# Designing a minibinder for an Ignisphaera GNAT family N-acetyltransferase

Target sequence: MGDAIGIVECNRACLDTVKEILKSSVGWYHSYFASTCIEEGICRVLIASESGVDIGTAVFYEALTKPFPTTVIYYVAVNSAFRGRGVGKALVASVESLFDDNSRVFLATTRESNTPSRRLFQGLGYNEVHIELLEGMVAEVIEKLTCSYEDDVVLFKGVKDIDTFAHFHENLIVAEKTWEKVCYEPWKRLRRP

Starting design: SEEEIKKEFYKEFKELEKELDKASSGEKFEVQDAIFGLQKAFRKLFSEEFMDFLEKYEKENGE

Modelled complex:
Amino acid sequence: MGDAIGIVECNRACLDTVKEILKSSVGWYHSYFASTCIEEGICRVLIASESGVDIGTAVFYEALTKPFPTTVIYYVAVNSAFRGRGVGKALVASVESLFDDNSRVFLATTRESNTPSRRLFQGLGYNEVHIELLEGMVAEVIEKLTCSYEDDVVLFKGVKDIDTFAHFHENLIVAEKTWEKVCYEPWKRLRRP
Amino acid sequence: SEEEIKKEFYKEFKELEKELDKASSGEKFEVQDAIFGLQKAFRKLFSEEFMDFLEKYEKENGE
């Protein structure tokens, strides 16, 4: 039976595939940010395939936060014809398995209205907090780390509560550098090519 | 009208872009955060992505 989902890391080699999946799923704007991140060597990429057809992707990057490093799950998208089959969950679980022998924080963000994404992460044991409920320094660190200014909800795993970042002022510096390379510079280039 | 309100979002966006150009490195995040807040407000008001509107608007107006 050829219906098993294969997941492989391919990074820059699958750039065109990522662009197409994201463009059709979340739009050109998000596709641009993901592809730029990959081109700059910042983001890593997993591709999910079934029977030789690429059906989904996860795009993620790391930040050297304290007390443990952080993996930001930047984009997860599944071709609309293949949704509802656990592909997104398999992609996120596969990202996690790349780091399963290390202490690590996993972060993602999404819009409050994105119920499928929230359910996906909750099913993998992620905790959820609305960004408006975070204290200022914690919110700033999270927003910079994740490039999540339009999102409402933080999904996190690997710490008991997200306020842990407030205890490590080095994380503001790490977050600022992450924000510059993942969010600000690509945005500036889009507006001022 | 809806179109007039969208035009006001565009004007404010352009003013924030000018502000970002002048911002010191310590201020850039705050100005960009204001830009992203404007984008979020636009989306919530019109159920439309601001960057999609912006692309179309600037194309039609010779930007």
């Amino acid at each position: 039976m050829g219906d098993a989902i294969g997941i492989v890391e391919c990074n820059r080699a699958c750039l065109d595939t990522v662009k197409e999946i994201l463009k059709s799923s979340v739009g050109w704007y998000h596709s641009y940010f993901a592809s730029t991140c990959i081109e700059e060597g910042i983001c890593r990429v997993l591709i999910a395939s079934e029977s030789g057809v690429d059906i989904g992707t996860a795009v993620f990057y790391e930040a050297l936060t304290k007390p443990f490093p952080t993996t930001v799950i930047y984009y997860v998208a599944v071709n609309s014809a293949f949704r509802g089959r656990g592909v997104g969950k398999a992609l996120v679980a596969s990202v996690e398995s790349l780091f399963d022998d290390n202490s690590r924080v996993f972060l993602a963000t999404t819009r409050e209205s994105n119920t499928p994404s929230r359910r996906l992460f909750q099913g993998l044991g992620y905790n959820e907090v609305h960004i408006e409920l975070l204290e200022g320094m914690v919110a700033e660190v999270i927003e910079k780390l994740t490039c999540s200014y339009e999102d409402d909800v933080v999904l996190f795993k690997g710490v008991k509560d997200i306020d842990t970042f407030a205890h490590f002022h080095e994380n503001l510096i790490v977050a600022e550098k992450t924000w510059e390379k993942v969010c600000y510079e690509p945005w500036k280039r889009l507006r001022r090519p | 009208s809806e179109e007039e309100i969208k035009k006001e979002f565009y004007k404010e966006f352009k003013e924030l872009e000018k502000e970002l150009d002048k911002a010191s490195s310590g201020e850039k995040f705050e100005v960009q955060d204001a830009i992203f807040g404007l984008q979020k407000a636009f989306r919530k008001l019109f159920s439309e992505e601001f960057m999609d509107f912006l692309e179309k608007y600037e194309k039609e107006n010779g930007e």

The starting design has 63 residues and three helices. Its second helix lies along an aromatic patch of the target (Y149, W179, Y184, W187) and reaches the charged loop residues E150 and D152. The first helix sits by the target's W187 and R191, and the third meets its W28 and Y29.

All structures and binding effects here are computed, not measured. Every substitution is in the binder, and each variant is compared with the baseline, the best design so far.

## 1. E30→K

What is your call on E30→K: keep, cut, or indifferent?

Result: Keep; predicted binding improves, and this becomes the baseline. Neither side chain at this helix 2 position touches the target steadily, so contacts do not explain the gain.

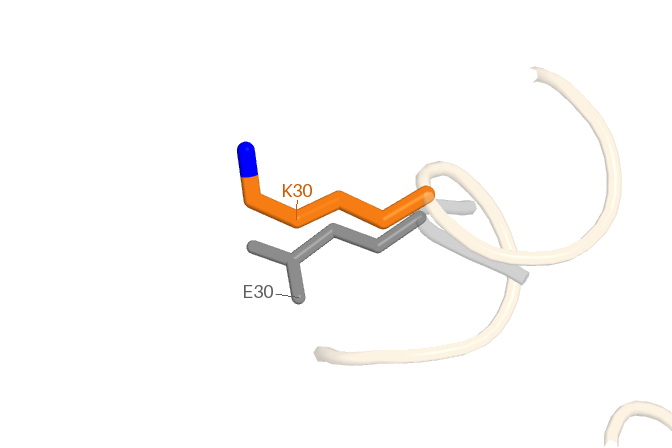
E30→K, with no target residue near enough to draw; close-ups show the old side chain in gray, the new in orange and target residues in blue. The close-ups each come from a single predicted structure, whose polar contacts are dashed; the text counts only contacts that most of the models share.

## 2. Q39→M

What is the binding outcome of Q39→M?

Result: A large predicted reduction. Q39, in helix 2, rests against the target's E150. With methionine, similar in length but nonpolar, no reliable complex is modelled in this background, and the contacts do not say why.

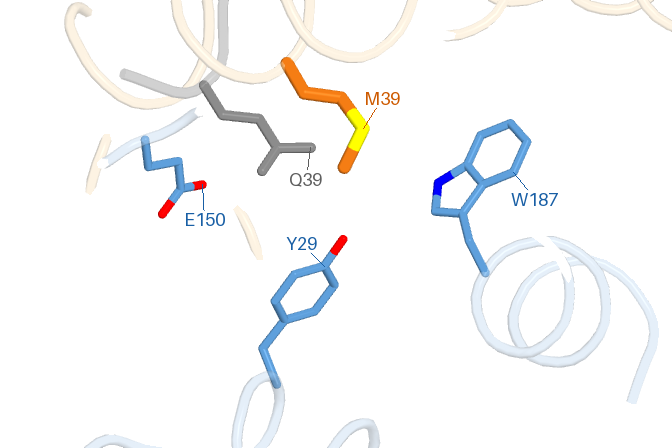
Q39→M with target Y29, E150 and W187.

## 3. Q32→L and Q39→M

What verdict would you give Q32→L together with Q39→M?

Result: Unfavourable; predicted binding drops sharply, and the binder's placement becomes uncertain. Leucine cannot make the hydrogen bond from Q32 to the target's W179, but Q39→M alone already fares badly, so leucine's share is unknown.

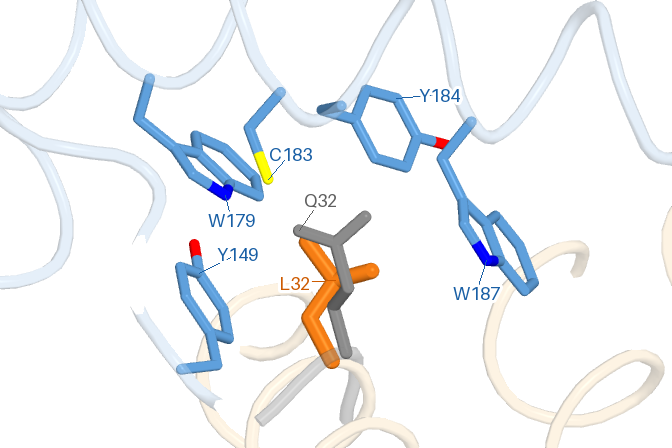
Q32→L, laid onto the earlier pose, with target Y149, W179, Y184 and W187.

## 4. S25→K and D33→R

Verdict on S25→K with D33→R?

Result: Beneficial in the prediction; both enter the baseline. In helix 2, D33 sits near the target's like-charged E143, whereas R33 forms a salt bridge with it. Position 25 merely shifts from grazing the target's E176 to grazing E180. Turning repulsion into attraction is a plausible cause, though this variant cannot separate the substitutions.

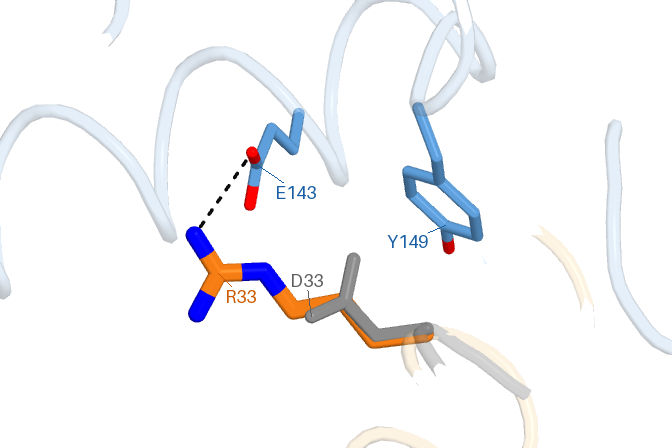
D33→R with target E143 and Y149.

## 5. Q32→L

Is Q32→L alone a stronger binder, a weaker binder, or no change?

Result: No change is predicted, so Q32 stays. Leucine gives up the hydrogen bond to the target's W179 and the contact with Y149, but still lies against W179 and Y184 and reaches W187. Nonpolar packing may compensate for the lost bond.

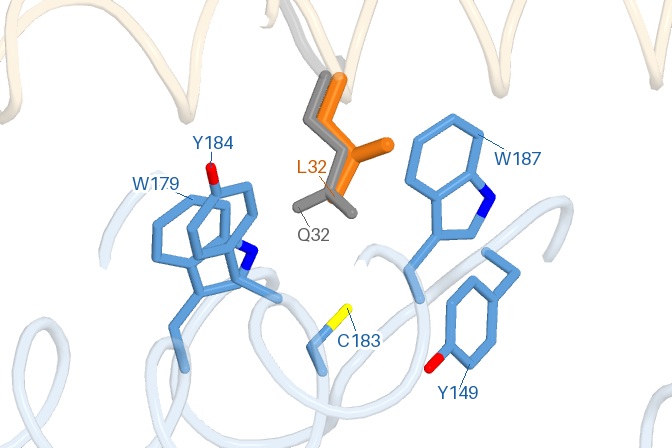
Q32→L with target Y149, W179, Y184 and W187.

## 6. F13→M and L54→N

Keep, cut, or indifferent for F13→M with L54→N?

Result: Indifferent; predicted binding is flat, and the baseline stands. In helix 1, F13 leans on the target's W187 and R191, while methionine only brushes R191. In helix 3, position 54 trades a faint R191 contact for one with the target's W28.

The binder also shifts. Among other changes, its K40 gains a hydrogen bond to the backbone of target D151, and its F36 leaves target C183. Gains and losses may cancel.

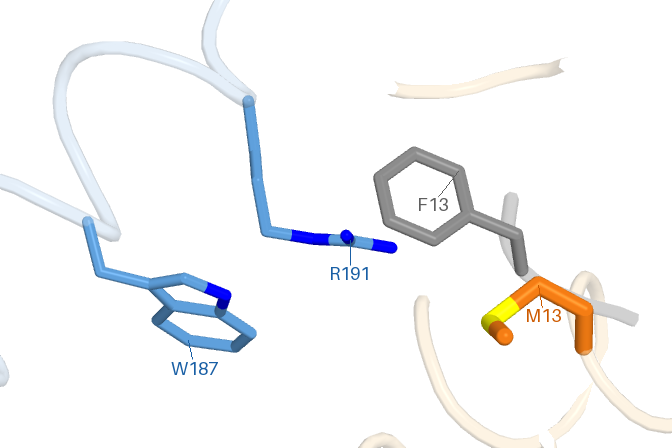
F13→M with target W187 and R191.

## 7. Q39→M

What is the binding outcome of Q39→M now that K25 and R33 are present?

Result: A predicted improvement, and M39 joins the baseline. Methionine keeps the contact with the target's E150 and adds Y29 and W187, although the binder's L20 loses touch with W187. A flexible nonpolar chain suits these rings. Since the same substitution fares badly in variant 2, it seems to need the support of K25, R33 or both.

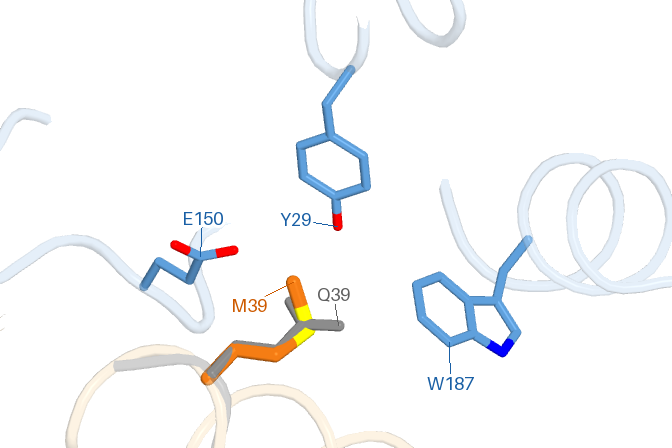
Q39→M with target Y29, E150 and W187.

## 8. Q32→K

What verdict would you give Q32→K?

Result: Unfavourable; predicted binding falls steeply, with no dependable binding mode. Q32 nestles among the target's Y149, W179 and Y184. Because leucine is tolerated, burying a charge is a likelier problem than losing the hydrogen bond.

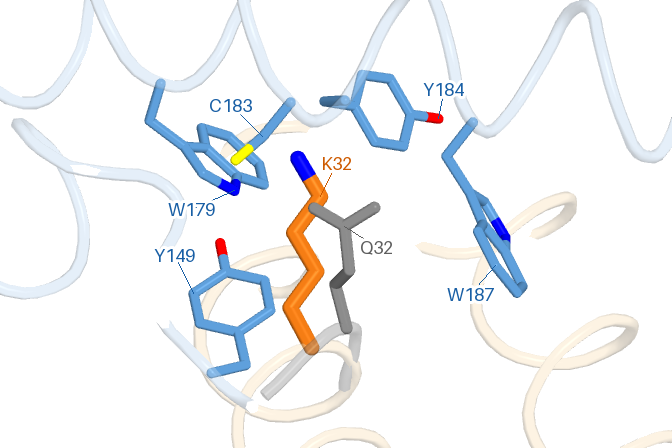
Q32→K, laid onto the earlier pose, with target Y149, W179, Y184 and W187.

## 9. K59→E

Verdict on K59→E?

Result: Neutral in the prediction; K59 stays. This helix 3 position makes no lasting target contact with either charge. A salt bridge appears between binder K25 and target E180, without evident benefit.

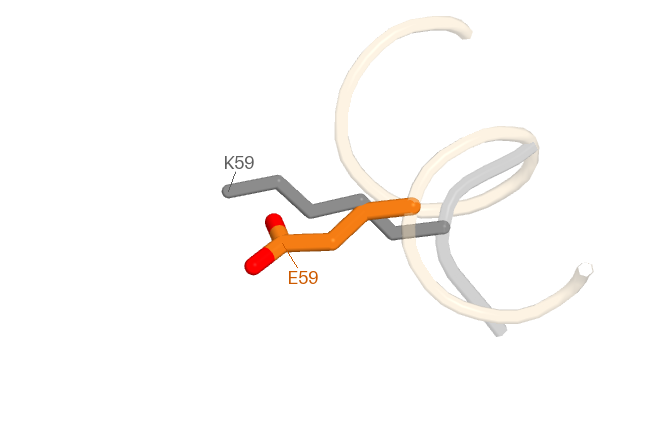
K59→E, with no target residue near enough to draw.

## 10. F29→I

Which bin fits F29→I: stronger binder, weaker binder, or no change?

Result: A much weaker predicted binder, which cannot be placed reliably. The binder's F29, in helix 2, fits against the target's E140, K144, Y149 and W179. Isoleucine is also hydrophobic, but is shorter and branched, and probably cannot fill the ring's space.

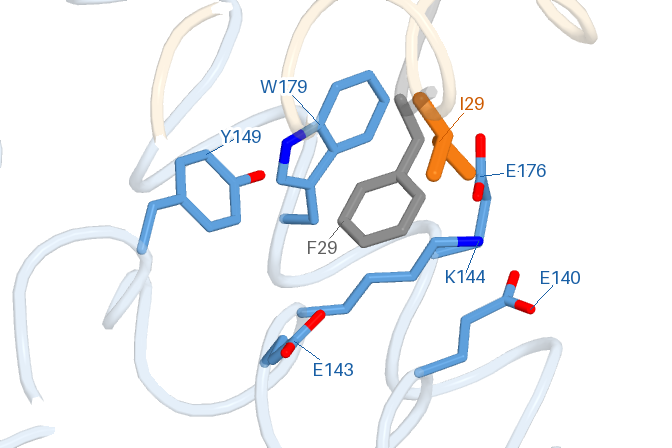
F29→I, laid onto the earlier pose, with target E140, K144, Y149 and W179.

## 11. F13→D

What is your call on F13→D: keep, cut, or indifferent?

Result: Cut; predicted binding worsens greatly, and no trustworthy pose emerges. Aspartate might pair with the target's R191, but it removes the nonpolar surface facing W187. Methionine's tolerance in variant 6 suggests that hydrophobic character matters more here than the ring itself.

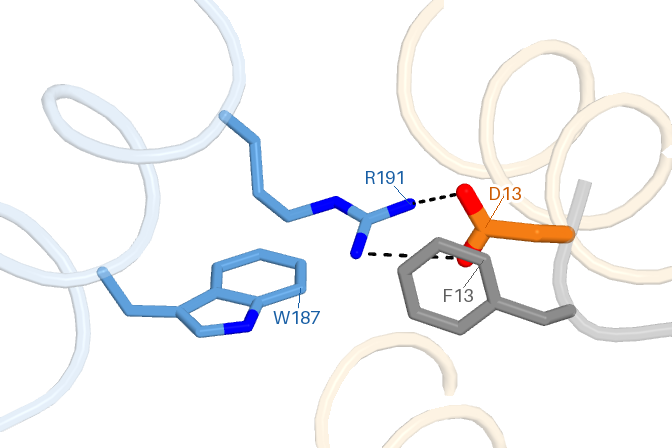
F13→D with target W187 and R191.

## 12. K28→Q

What is the binding outcome of K28→Q?

Result: A large predicted reduction, leaving the complex ill-defined. The binder's K28, in helix 2, lies against the target's Y184. Lysine offers an aromatic ring both a long hydrocarbon stem and a positive charge, and the shorter, neutral glutamine may miss either advantage.

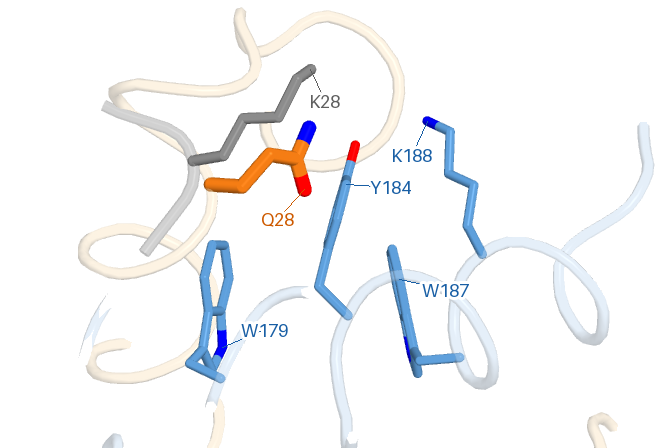
K28→Q with target W179, Y184, W187 and K188.

## 13. F36→L

What verdict would you give F36→L?

Result: Unfavourable; predicted binding goes far down, with no settled pose. F36, midway along helix 2, touches the target's Y149 and W187. The smaller leucine probably cannot span these rings as phenylalanine does.

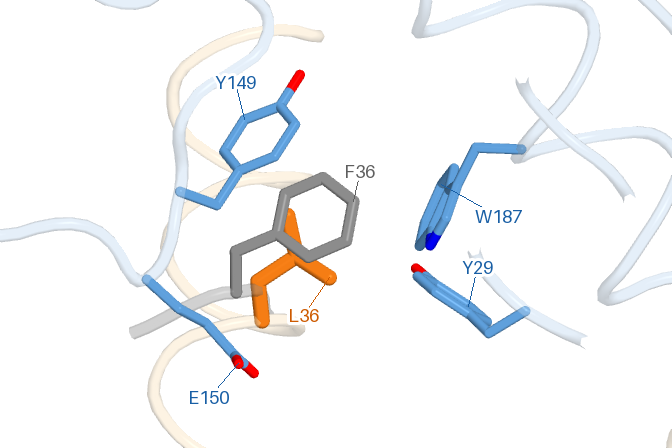
F36→L with target Y29, Y149, E150 and W187.

## 14. K25→S

Verdict on K25→S?

Result: Neutral in the prediction, so K25 remains. Restoring serine swaps a glancing contact with the target's E180 for one with E176. Lysine's dispensability here points to D33→R as the main contributor in variant 4.

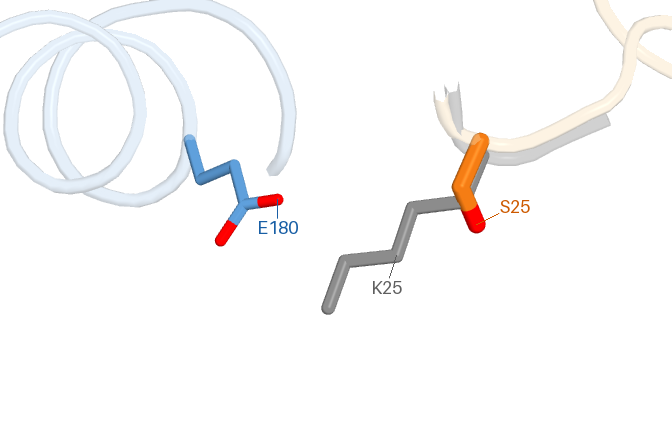
K25→S with target E180.

## 15. K25→D and K40→E

Sort K25→D with K40→E: stronger binder, weaker binder, or no change?

Result: A far weaker predicted binder, so both lysines stay. K40, in helix 2, forms a salt bridge with the target's D152 and a hydrogen bond to the D151 backbone. Glutamate loses both and, despite pairing with target R111, sits near the like-charged E150. The binder's M39 and R43 also lose contacts with E150.

Meanwhile, D25 only skims the target's E176. Disruption at the acidic loop is the likelier cause, but neither substitution is tested alone.

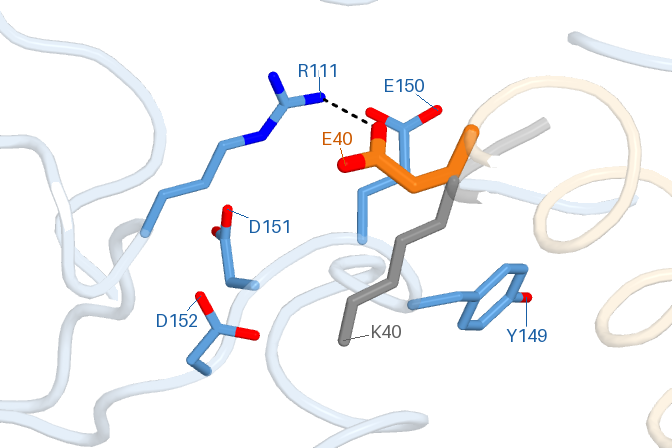
K40→E with target R111, E150, D151 and D152.

## 16. F36→M and L54→E

Keep, cut, or indifferent for F36→M with L54→E?

Result: Cut; predicted binding is far worse, and the binder finds no convincing position. Methionine removes the ring facing the target's Y149 and W187, while glutamate replaces a leucine that just reaches target R191. Losing the ring would fit the F36→L result, but E54 may contribute too.

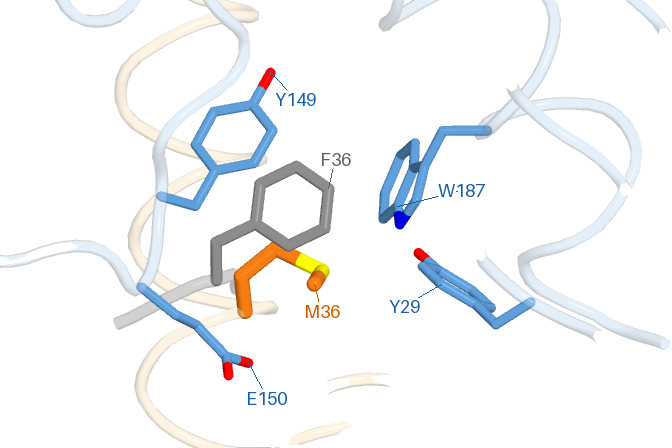
F36→M with target Y29, Y149, E150 and W187.

## What this target wants from a binder

The best design is variant 7, carrying S25→K, E30→K, D33→R and Q39→M. It has a confidently modelled interface and is predicted to bind far better than the start.

Final design: SEEEIKKEFYKEFKELEKELDKASKGEKFKVQRAIFGLMKAFRKLFSEEFMDFLEKYEKENGE

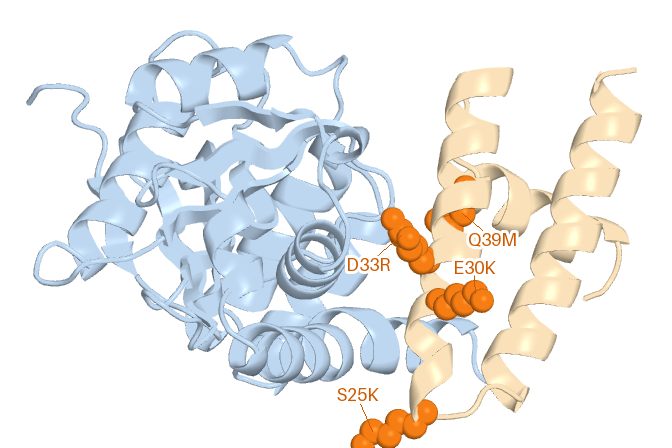
The final complex, with the target in pale blue, the binder in pale orange and side chains that differ from the start as orange spheres.

The predictions favor a second helix that fits closely against the target's aromatic patch. On the binder, that means phenylalanine at 29 and 36, lysine at 28, and uncharged glutamine or leucine at 32. Methionine at 39 helps, but only in the background with the E143 salt bridge. In helix 1, position 13 appears to need a sizeable nonpolar side chain.

Beside that patch, the predictions favor positive binder residues facing target acids: R33 at E143 and, probably, K40 at D152. K30 also helps, for reasons the contacts leave open, while positions 25 and 59 tolerate some change.

They disfavor smaller aliphatic replacements for F29 or F36, glutamine at 28, lysine at 32 and aspartate at 13. An acidic side chain facing the target's E150–D152 loop is probably also best avoided.